A nanobody against the ribonuclease P protein of a Flavobacteriaceae bacterium

The nanobody covered a surface of the ribonuclease P protein component made up of a helix with exposed phenylalanines, the neighboring strands and a lysine-rich loop. All structures were computed, and every verdict on binding came from a prediction about the interface, not from a measurement.

Target sequence: MIALHKLKKKSSFDNLFKLGKRFNNDHFSVITLKNNDGNSFYYAVIVSKKNIPLAVNRNKIKRRMRQAVIELYSKFDVSHSSNLFIYNSKETLEFKEIQKKISLLFKKL

Starting nanobody: QVKLEESGGGSVQAGGSLRLSCAASGHTSGVYAMGWFRQVPGKEREGVARILTGVDYTWYADSVRDRFTISQDNAKNTVYLQMNSLKLEDTAIYYCTLDRNLNLYSASPDAVWGQGTQVTVSS

Predicted complex (target, then binder):
């Protein structure tokens, strides 16, 4: 099973934005780049201040997104990759809906 | 549906400063790449600086790093390019772009382009 790590390096984010492939649904996007970093599934989550102005709500959404990635990552046959999950809704979605929508993105990875 | 309204530009002596503005209207929710490409007649278009809307992530071409600063006002859907220490080689037509593809280095086929703003630097 491939290890799970948070994406942290600026150069790794630069490569994602240069070379990555984007998949979308109605509330979420993911940018993915295979073999960007070591032998792991790397992930990060972002929530735009434009969509969710209050930091307390952004932090809540980020925690829910991270938990969903942790739970779903072990259920799919993922590859060595860097993955950026993006929240595109103005609503503060509940965990079940976040998990469902992120699972649809995992099917495309 | 998305429109870009550009302002700023003009003529300045070498070492001077200019500020470009680009306001987006229409369907602008979500995270986009916004910023500028520039073109000197007879040469290939090149990226200058781009930013992800709603997040603090920027990219600069090496030729402008530390002289130009891109910033955003999310409430106005506007990005700004502060151009300091201008050089003769900065003379070009500057095009604002908005792109749903978050590649900061190149524009996608679906990118929205502004009309272009002339920047002229003289000695």
């Amino acid at each position: 099973m491939i290890a799970l790590h948070k994406l942290k390096k600026k150069s790794s984010f630069d490569n994602l934005f240069k070379l990555g492939k984007r998949f979308n649904n109605d509330h979420f996007s993911v940018i993915t780049l295979k073999n960007n970093d070591g032998n792991s599934f790397y992930y990060a989550v972002i929530v735009s201040k434009k969509n969710i102005p209050l930091a307390v709500n952004r932090n809540k959404i980020k925690r829910r997104m991270r938990q969903a990635v942790i739970e779903l990552y072990s259920k799919f046959d993922v590859s060595h990759s860097s993955n950026l999950f993006i929240y595109n809704s103005k609503e503060t979605l509940e965990f079940k809906e976040i998990q469902k929508k992120i699972s649809l993105l995992f099917k495309k990875l | 549906q998305v429109k870009l309204e550009e302002s700023g530009g003009g003529s300045v002596q070498a070492g001077g400063s200019l500020r470009l503005s680009c306001a987006a209207s229409g369907h602008t929710s979500g995270v986009y790449a916004m910023g500028w490409f520039r073109q000197v007649p007879g040469k290939e278009r090149e990226g200058v600086a781009r930013i992800l809307t709603g997040v603090d992530y920027t990219w600069y071409a090496d030729s402008v790093r530390d002289r130009f600063t891109i910033s955003q006002d999310n409430a106005k859907n506007t990005v700004y390019l502060q151009m300091n220490s201008l050089k003769l080689e900065d003379t070009a037509i500057y095009y604002c772009t908005l792109d749903r593809n978050l590649n900061l280095y190149s524009a996608s086929p679906d990118a929205v382009w502004g009309q272009g703003t002339q920047v002229t630097v003289s000695s």

Residues were numbered sequentially along each chain, without an antibody numbering scheme. Each design altered the parent sequence, meaning the best nanobody so far, and was compared with it.

The first design, G54L, replaced a CDR2 glycine whose backbone was hydrogen-bonded to that of the target's Lys49. Predicted binding was greatly reduced, and the complex could not be modelled with confidence. So close an approach of two backbones probably left no room for a side chain.

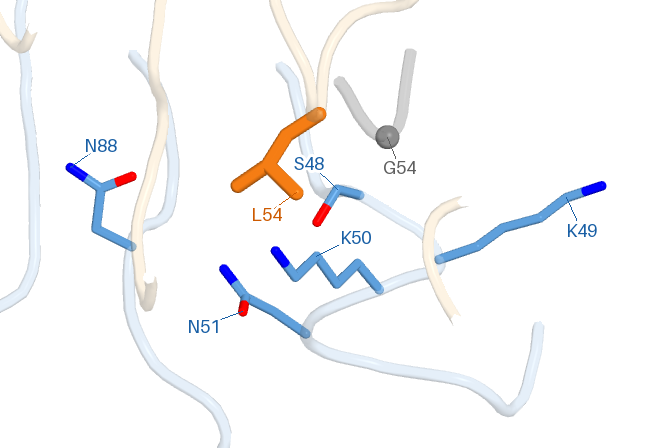
G54L beside target Ser48, Lys49 and Lys50, with the old side chain gray, the new one orange and target residues blue. Only one of the repeated predictions is pictured each time, with dashes for its possible hydrogen bonds; the description keeps to bonds found in a majority of the models.

T28N+L102P changed Thr28 in CDR1, whose backbone bonded to target Lys50, and Leu102 in CDR3, which lay against target Phe17, Arg22 and Ile31. The modelled interface deteriorated sharply, leaving no reliable geometry. Proline may have distorted CDR3, but the two effects could not be separated.

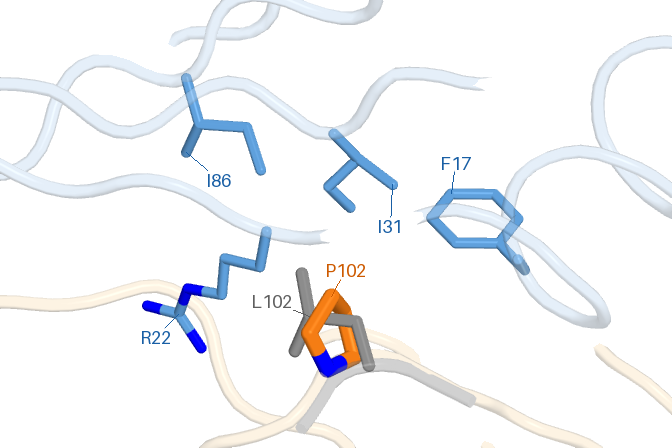
L102P with target Phe17, Arg22, Ile31 and Ile86.

Y57L+L102F changed the same leucine along with Tyr57 in CDR2, which rested on the target's Phe13 and Phe17 and hydrogen-bonded to the side chain and backbone of its Asp14. The pair was predicted to impair binding severely. The nanobody's position became uncertain, and either change could have been responsible.

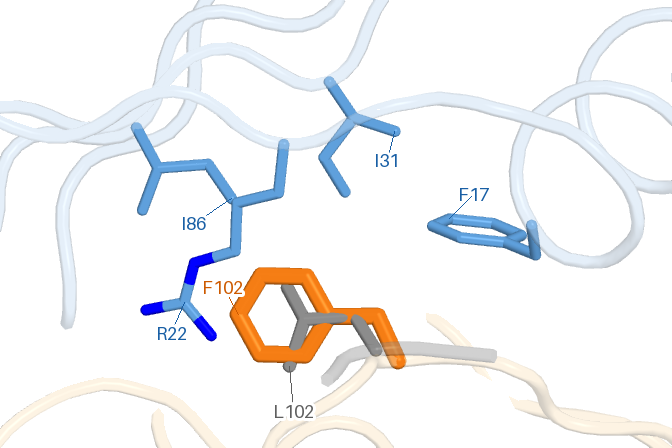
L102F with target Phe17, Arg22, Ile31 and Ile86.

Y57L alone replaced that tyrosine on the target helix and left Leu102 intact. Predicted binding was reduced, though less than with the pair, suggesting that Phe102 had added a penalty. Again no dependable structure emerged. Leucine was hydrophobic but lacked both the ring and the hydroxyl.

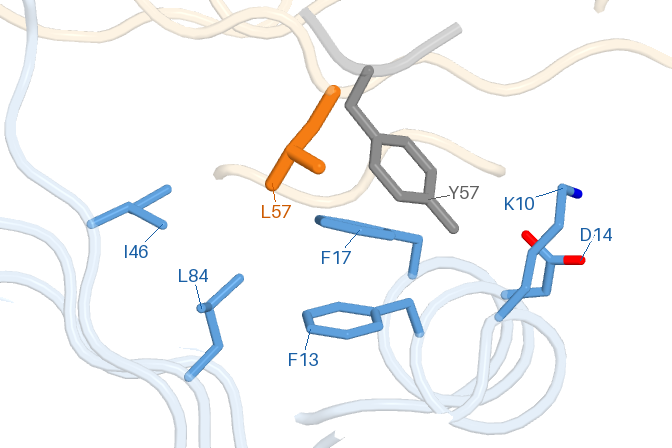
Y57L with target Lys10, Phe13, Asp14 and Phe17.

Y57N put a small polar residue at the same site, among target Phe13, Asp14 and Phe17. The modelled interface deteriorated greatly, with no trustworthy placement. Asparagine's poorer showing than leucine suggested that covering the phenylalanines mattered, and that a short hydrogen-bonding group could not compensate.

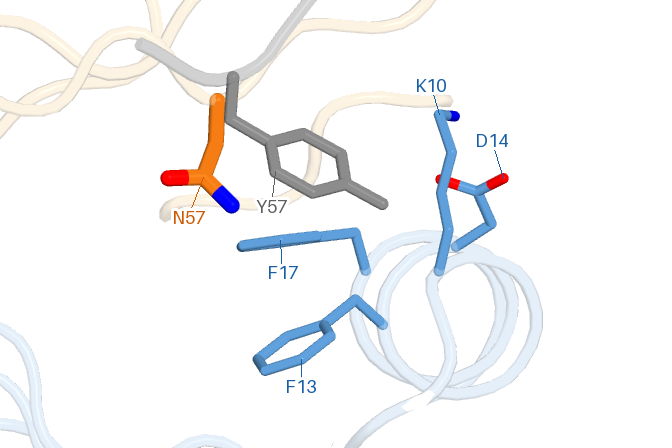
Y57N with target Lys10, Phe13, Asp14 and Phe17.

Y32D replaced a CDR1 tyrosine that had no persistent contact with the target. It was predicted to improve binding, and this design became the parent sequence. Asp32 made no lasting contact either, but the backbone of nanobody Gly30 gained a hydrogen bond to target Ser48. A negative charge near the lysine-rich loop may have helped, as may a small shift of CDR1.

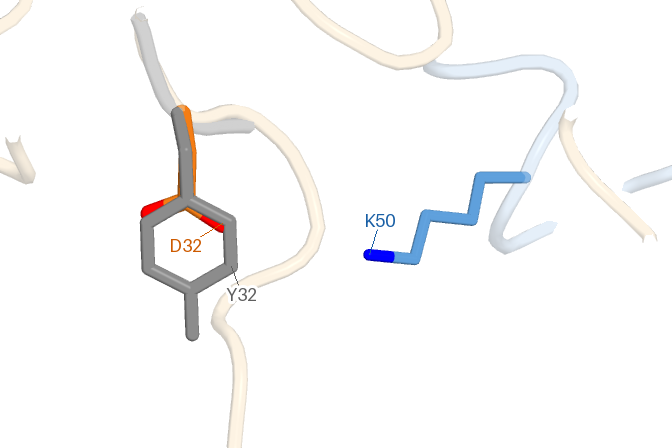
Y32D near target Lys50.

N103L+Y105D changed two CDR3 residues lying against target Lys18, with Asn103 also bonding to its backbone. Predicted binding was reduced, and the parent sequence was kept. Leu103 met target Arg22, Asp105 formed a salt bridge with Lys18, and CDR2 gained contacts with target Ser48 and Lys10. These gains apparently did not offset the lost backbone bonds, from Asn103 to Lys18 and from nanobody Leu104 to target Phe17.

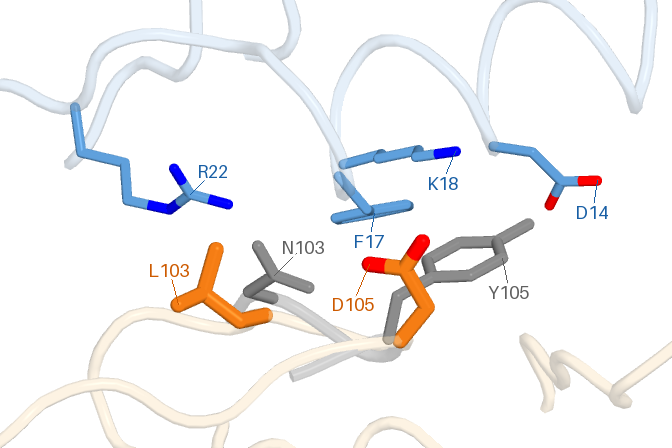
N103L+Y105D with target Asp14, Phe17, Lys18 and Arg22.

V31L+A33V enlarged two CDR1 residues: Val31, which touched target Ile86, and Ala33, which had no regular partner. The modelled interface improved, and both changes were carried forward. Leu31 stayed against Ile86, while target Lys50 gained a salt bridge from Asp32 and a hydrogen bond from Thr53 but lost its bond to framework Asn77. The backbone bond between Leu104 and target Phe17 also disappeared. The added bulk may have settled CDR1 against the target loop, although neither change was tested alone.

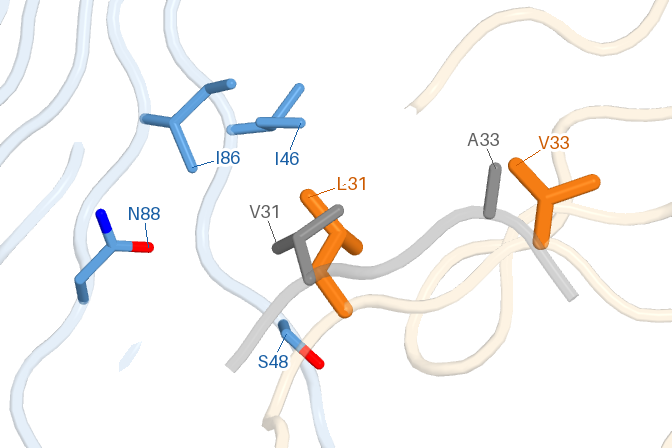
V31L+A33V with target Ile46, Ser48, Ile86 and Asn88.

Y105Q replaced a CDR3 tyrosine that by then lay against target Asp14 and Lys18 and hydrogen-bonded to the former. Predicted binding was improved, making this the new parent sequence. Gln105 only grazed those two residues, so the contacts did not explain the gain.

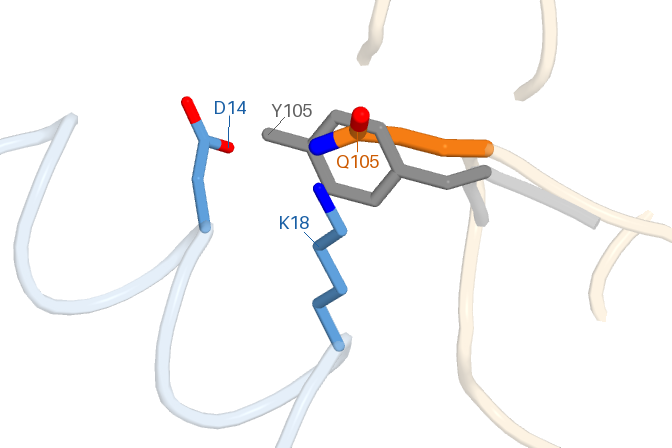
Y105Q with target Asp14 and Lys18.

D110G removed a CDR3 carboxylate that had no consistent target contact. Predicted binding was essentially unchanged, and the change was not retained. Glycine also stayed clear of the target, as expected of a position outside the interface.

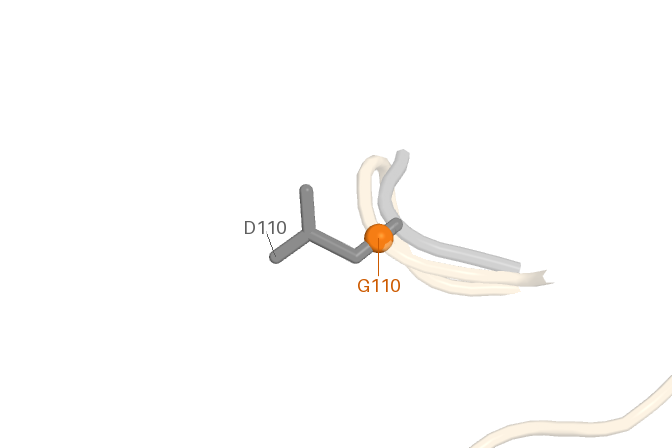
D110G, with no target residue close enough to be drawn.

T58S trimmed a CDR2 threonine whose backbone bonded to target Lys10. The modelled interface was about as good as before, so the parent sequence stood. Serine kept the bond, which presumably did not need the methyl group. The salt bridge from nanobody Asp56 to target Lys49 was lost at little apparent cost.

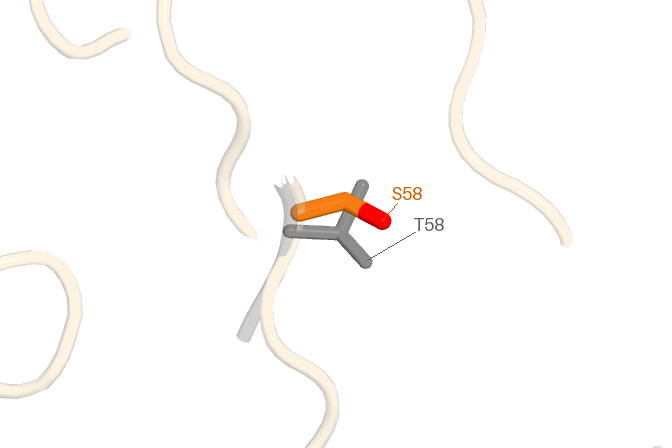
T58S, with no target residue near enough to appear.

D32G+Y57F removed the carboxylate paired with target Lys50 and the hydroxyl of Tyr57, a residue that now bonded to target Lys10 and Asp14 as well as covering Phe13 and Phe17. Predicted binding fell steeply, and no confident arrangement was found. Polar contacts at either site, or both, may have been needed.

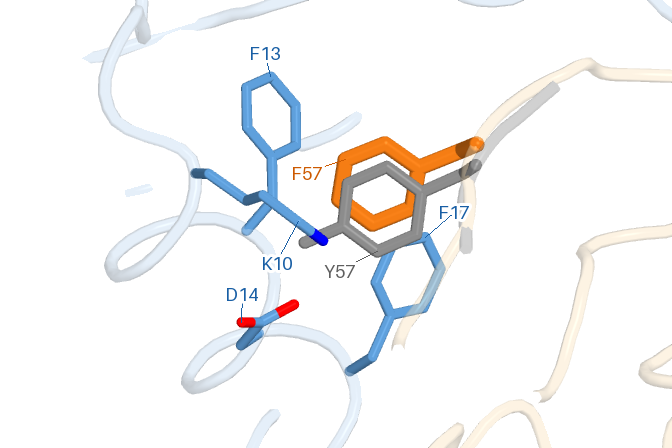
Y57F with target Lys10, Phe13, Asp14 and Phe17.

S29R+L104Y enlarged Ser29 in CDR1, whose backbone bonded to target Lys50, and Leu104 in CDR3, which rested on target Phe17. Together they were predicted to impair binding greatly, and the binding geometry was unresolved. Arginine may have been repelled by the target's lysines, or tyrosine may have been too bulky.

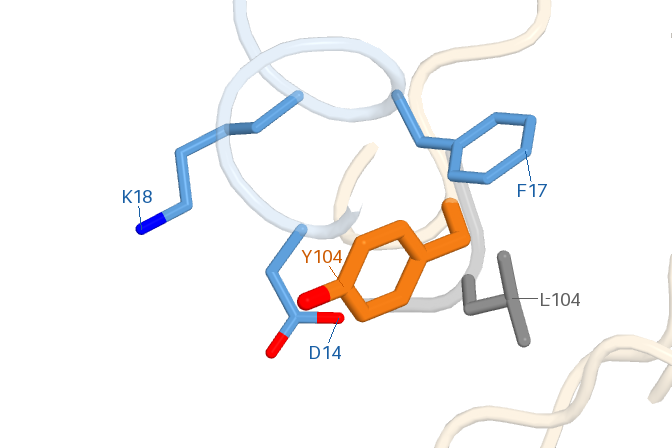
L104Y with target Asp14, Phe17 and Lys18.

G30N+D32G changed the CDR1 glycine bonded through its backbone to target Ser48 and the aspartate paired with target Lys50. The modelled interface deteriorated markedly. Asn30 merely brushed target Asn88, Gly32 had no steady partner, and Lys50 lost its bonds to nanobody Ser29 and Thr53 while regaining Asn77. The network around the target loop seemed to have loosened, through either change or both.

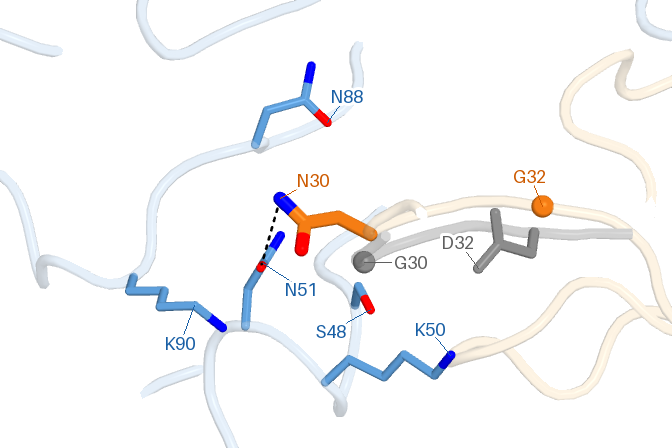
G30N+D32G with target Ser48, Lys50, Asn51 and Asn88.

G30T changed only the glycine bonded to target Ser48. Predicted binding was much reduced. Thr30 lay against target Asn51, and the bond to Ser48 was gone, as it had been with asparagine. That bond probably depended on glycine's small size or backbone freedom.

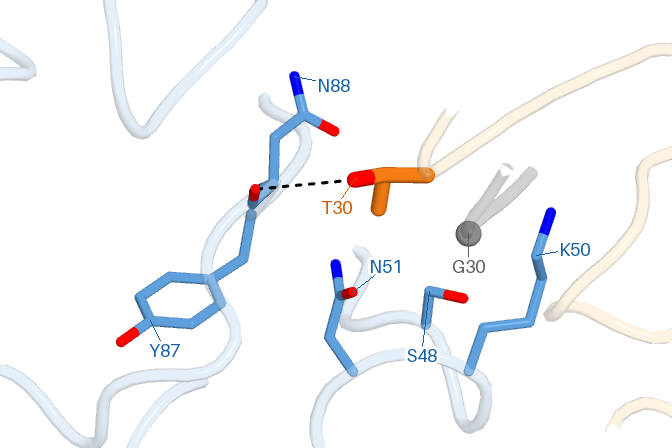
G30T with target Ser48, Lys50 and Asn51.

S29N+L102I altered the serine whose backbone bonded to target Lys50 and the leucine resting on target Phe17. A large loss of binding was predicted. Asn29 kept the backbone bond, but Ile102 contacted target Arg22 and Ile31 instead of Phe17. The salt bridges of nanobody Asp32 and Asp56 and the bond from Thr53 vanished, despite some new contacts elsewhere. Either change might have shifted the nanobody on the target.

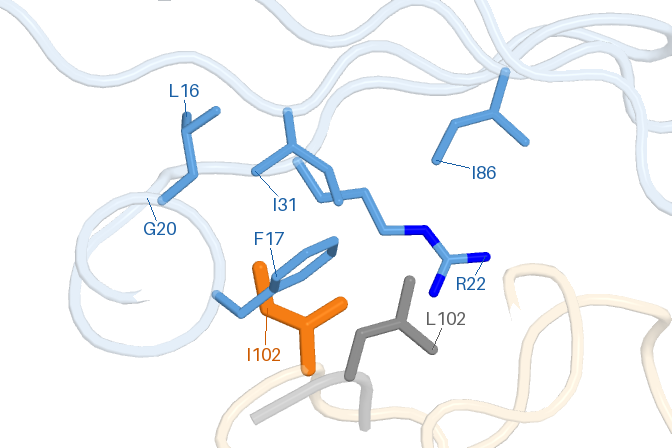
L102I with target Phe17, Arg22, Ile31 and Ile86.

D56E lengthened the CDR2 aspartate that formed a salt bridge with target Lys49. The change was predicted to impair binding. Glu56 made only marginal contact with the lysine, suggesting that the extra methylene misplaced the charge. Since T58S had lost this bridge with little effect, that loss may not have been the whole explanation.

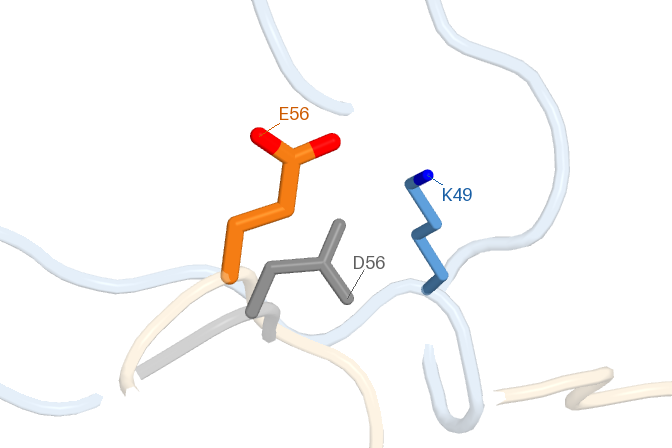
D56E with target Lys49.

The best design overall carried V31L+Y32D+A33V+Y105Q. Its predicted binding was greatly improved over that of the starting nanobody, and its interface was modelled with moderate confidence.

Final nanobody: QVKLEESGGGSVQAGGSLRLSCAASGHTSGLDVMGWFRQVPGKEREGVARILTGVDYTWYADSVRDRFTISQDNAKNTVYLQMNSLKLEDTAIYYCTLDRNLNLQSASPDAVWGQGTQVTVSS

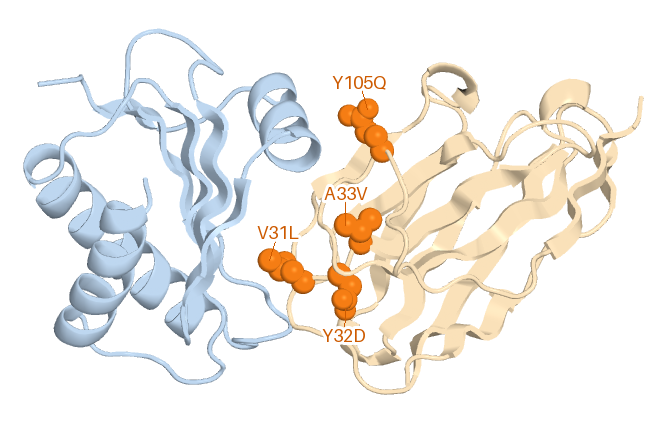
The final complex, with the target pale blue, the nanobody pale orange and side chains that differ from the start as orange spheres.

On the target helix, the predictions favored a tyrosine at nanobody position 57, covering target Phe13 and Phe17 while bonding to Lys10 and Asp14. Leucine and asparagine were poor substitutes. Leucines at positions 102 and 104 flanked the target's Phe17, and every design that replaced one fared much worse, though always with a second change present. Position 105 did better with glutamine than with tyrosine.

Along the target loop from Ser48 to Lys50, the predictions favored glycines at nanobody positions 30 and 54, whose backbones bonded to Ser48 and Lys49, and aspartates at 32 and 56, facing Lys50 and Lys49. Leu31, introduced together with Val33, supplied hydrophobic contact with target Ile86. The changes to avoid were side chains in place of those glycines, a longer acid at position 56 and loss of the tyrosine at 57.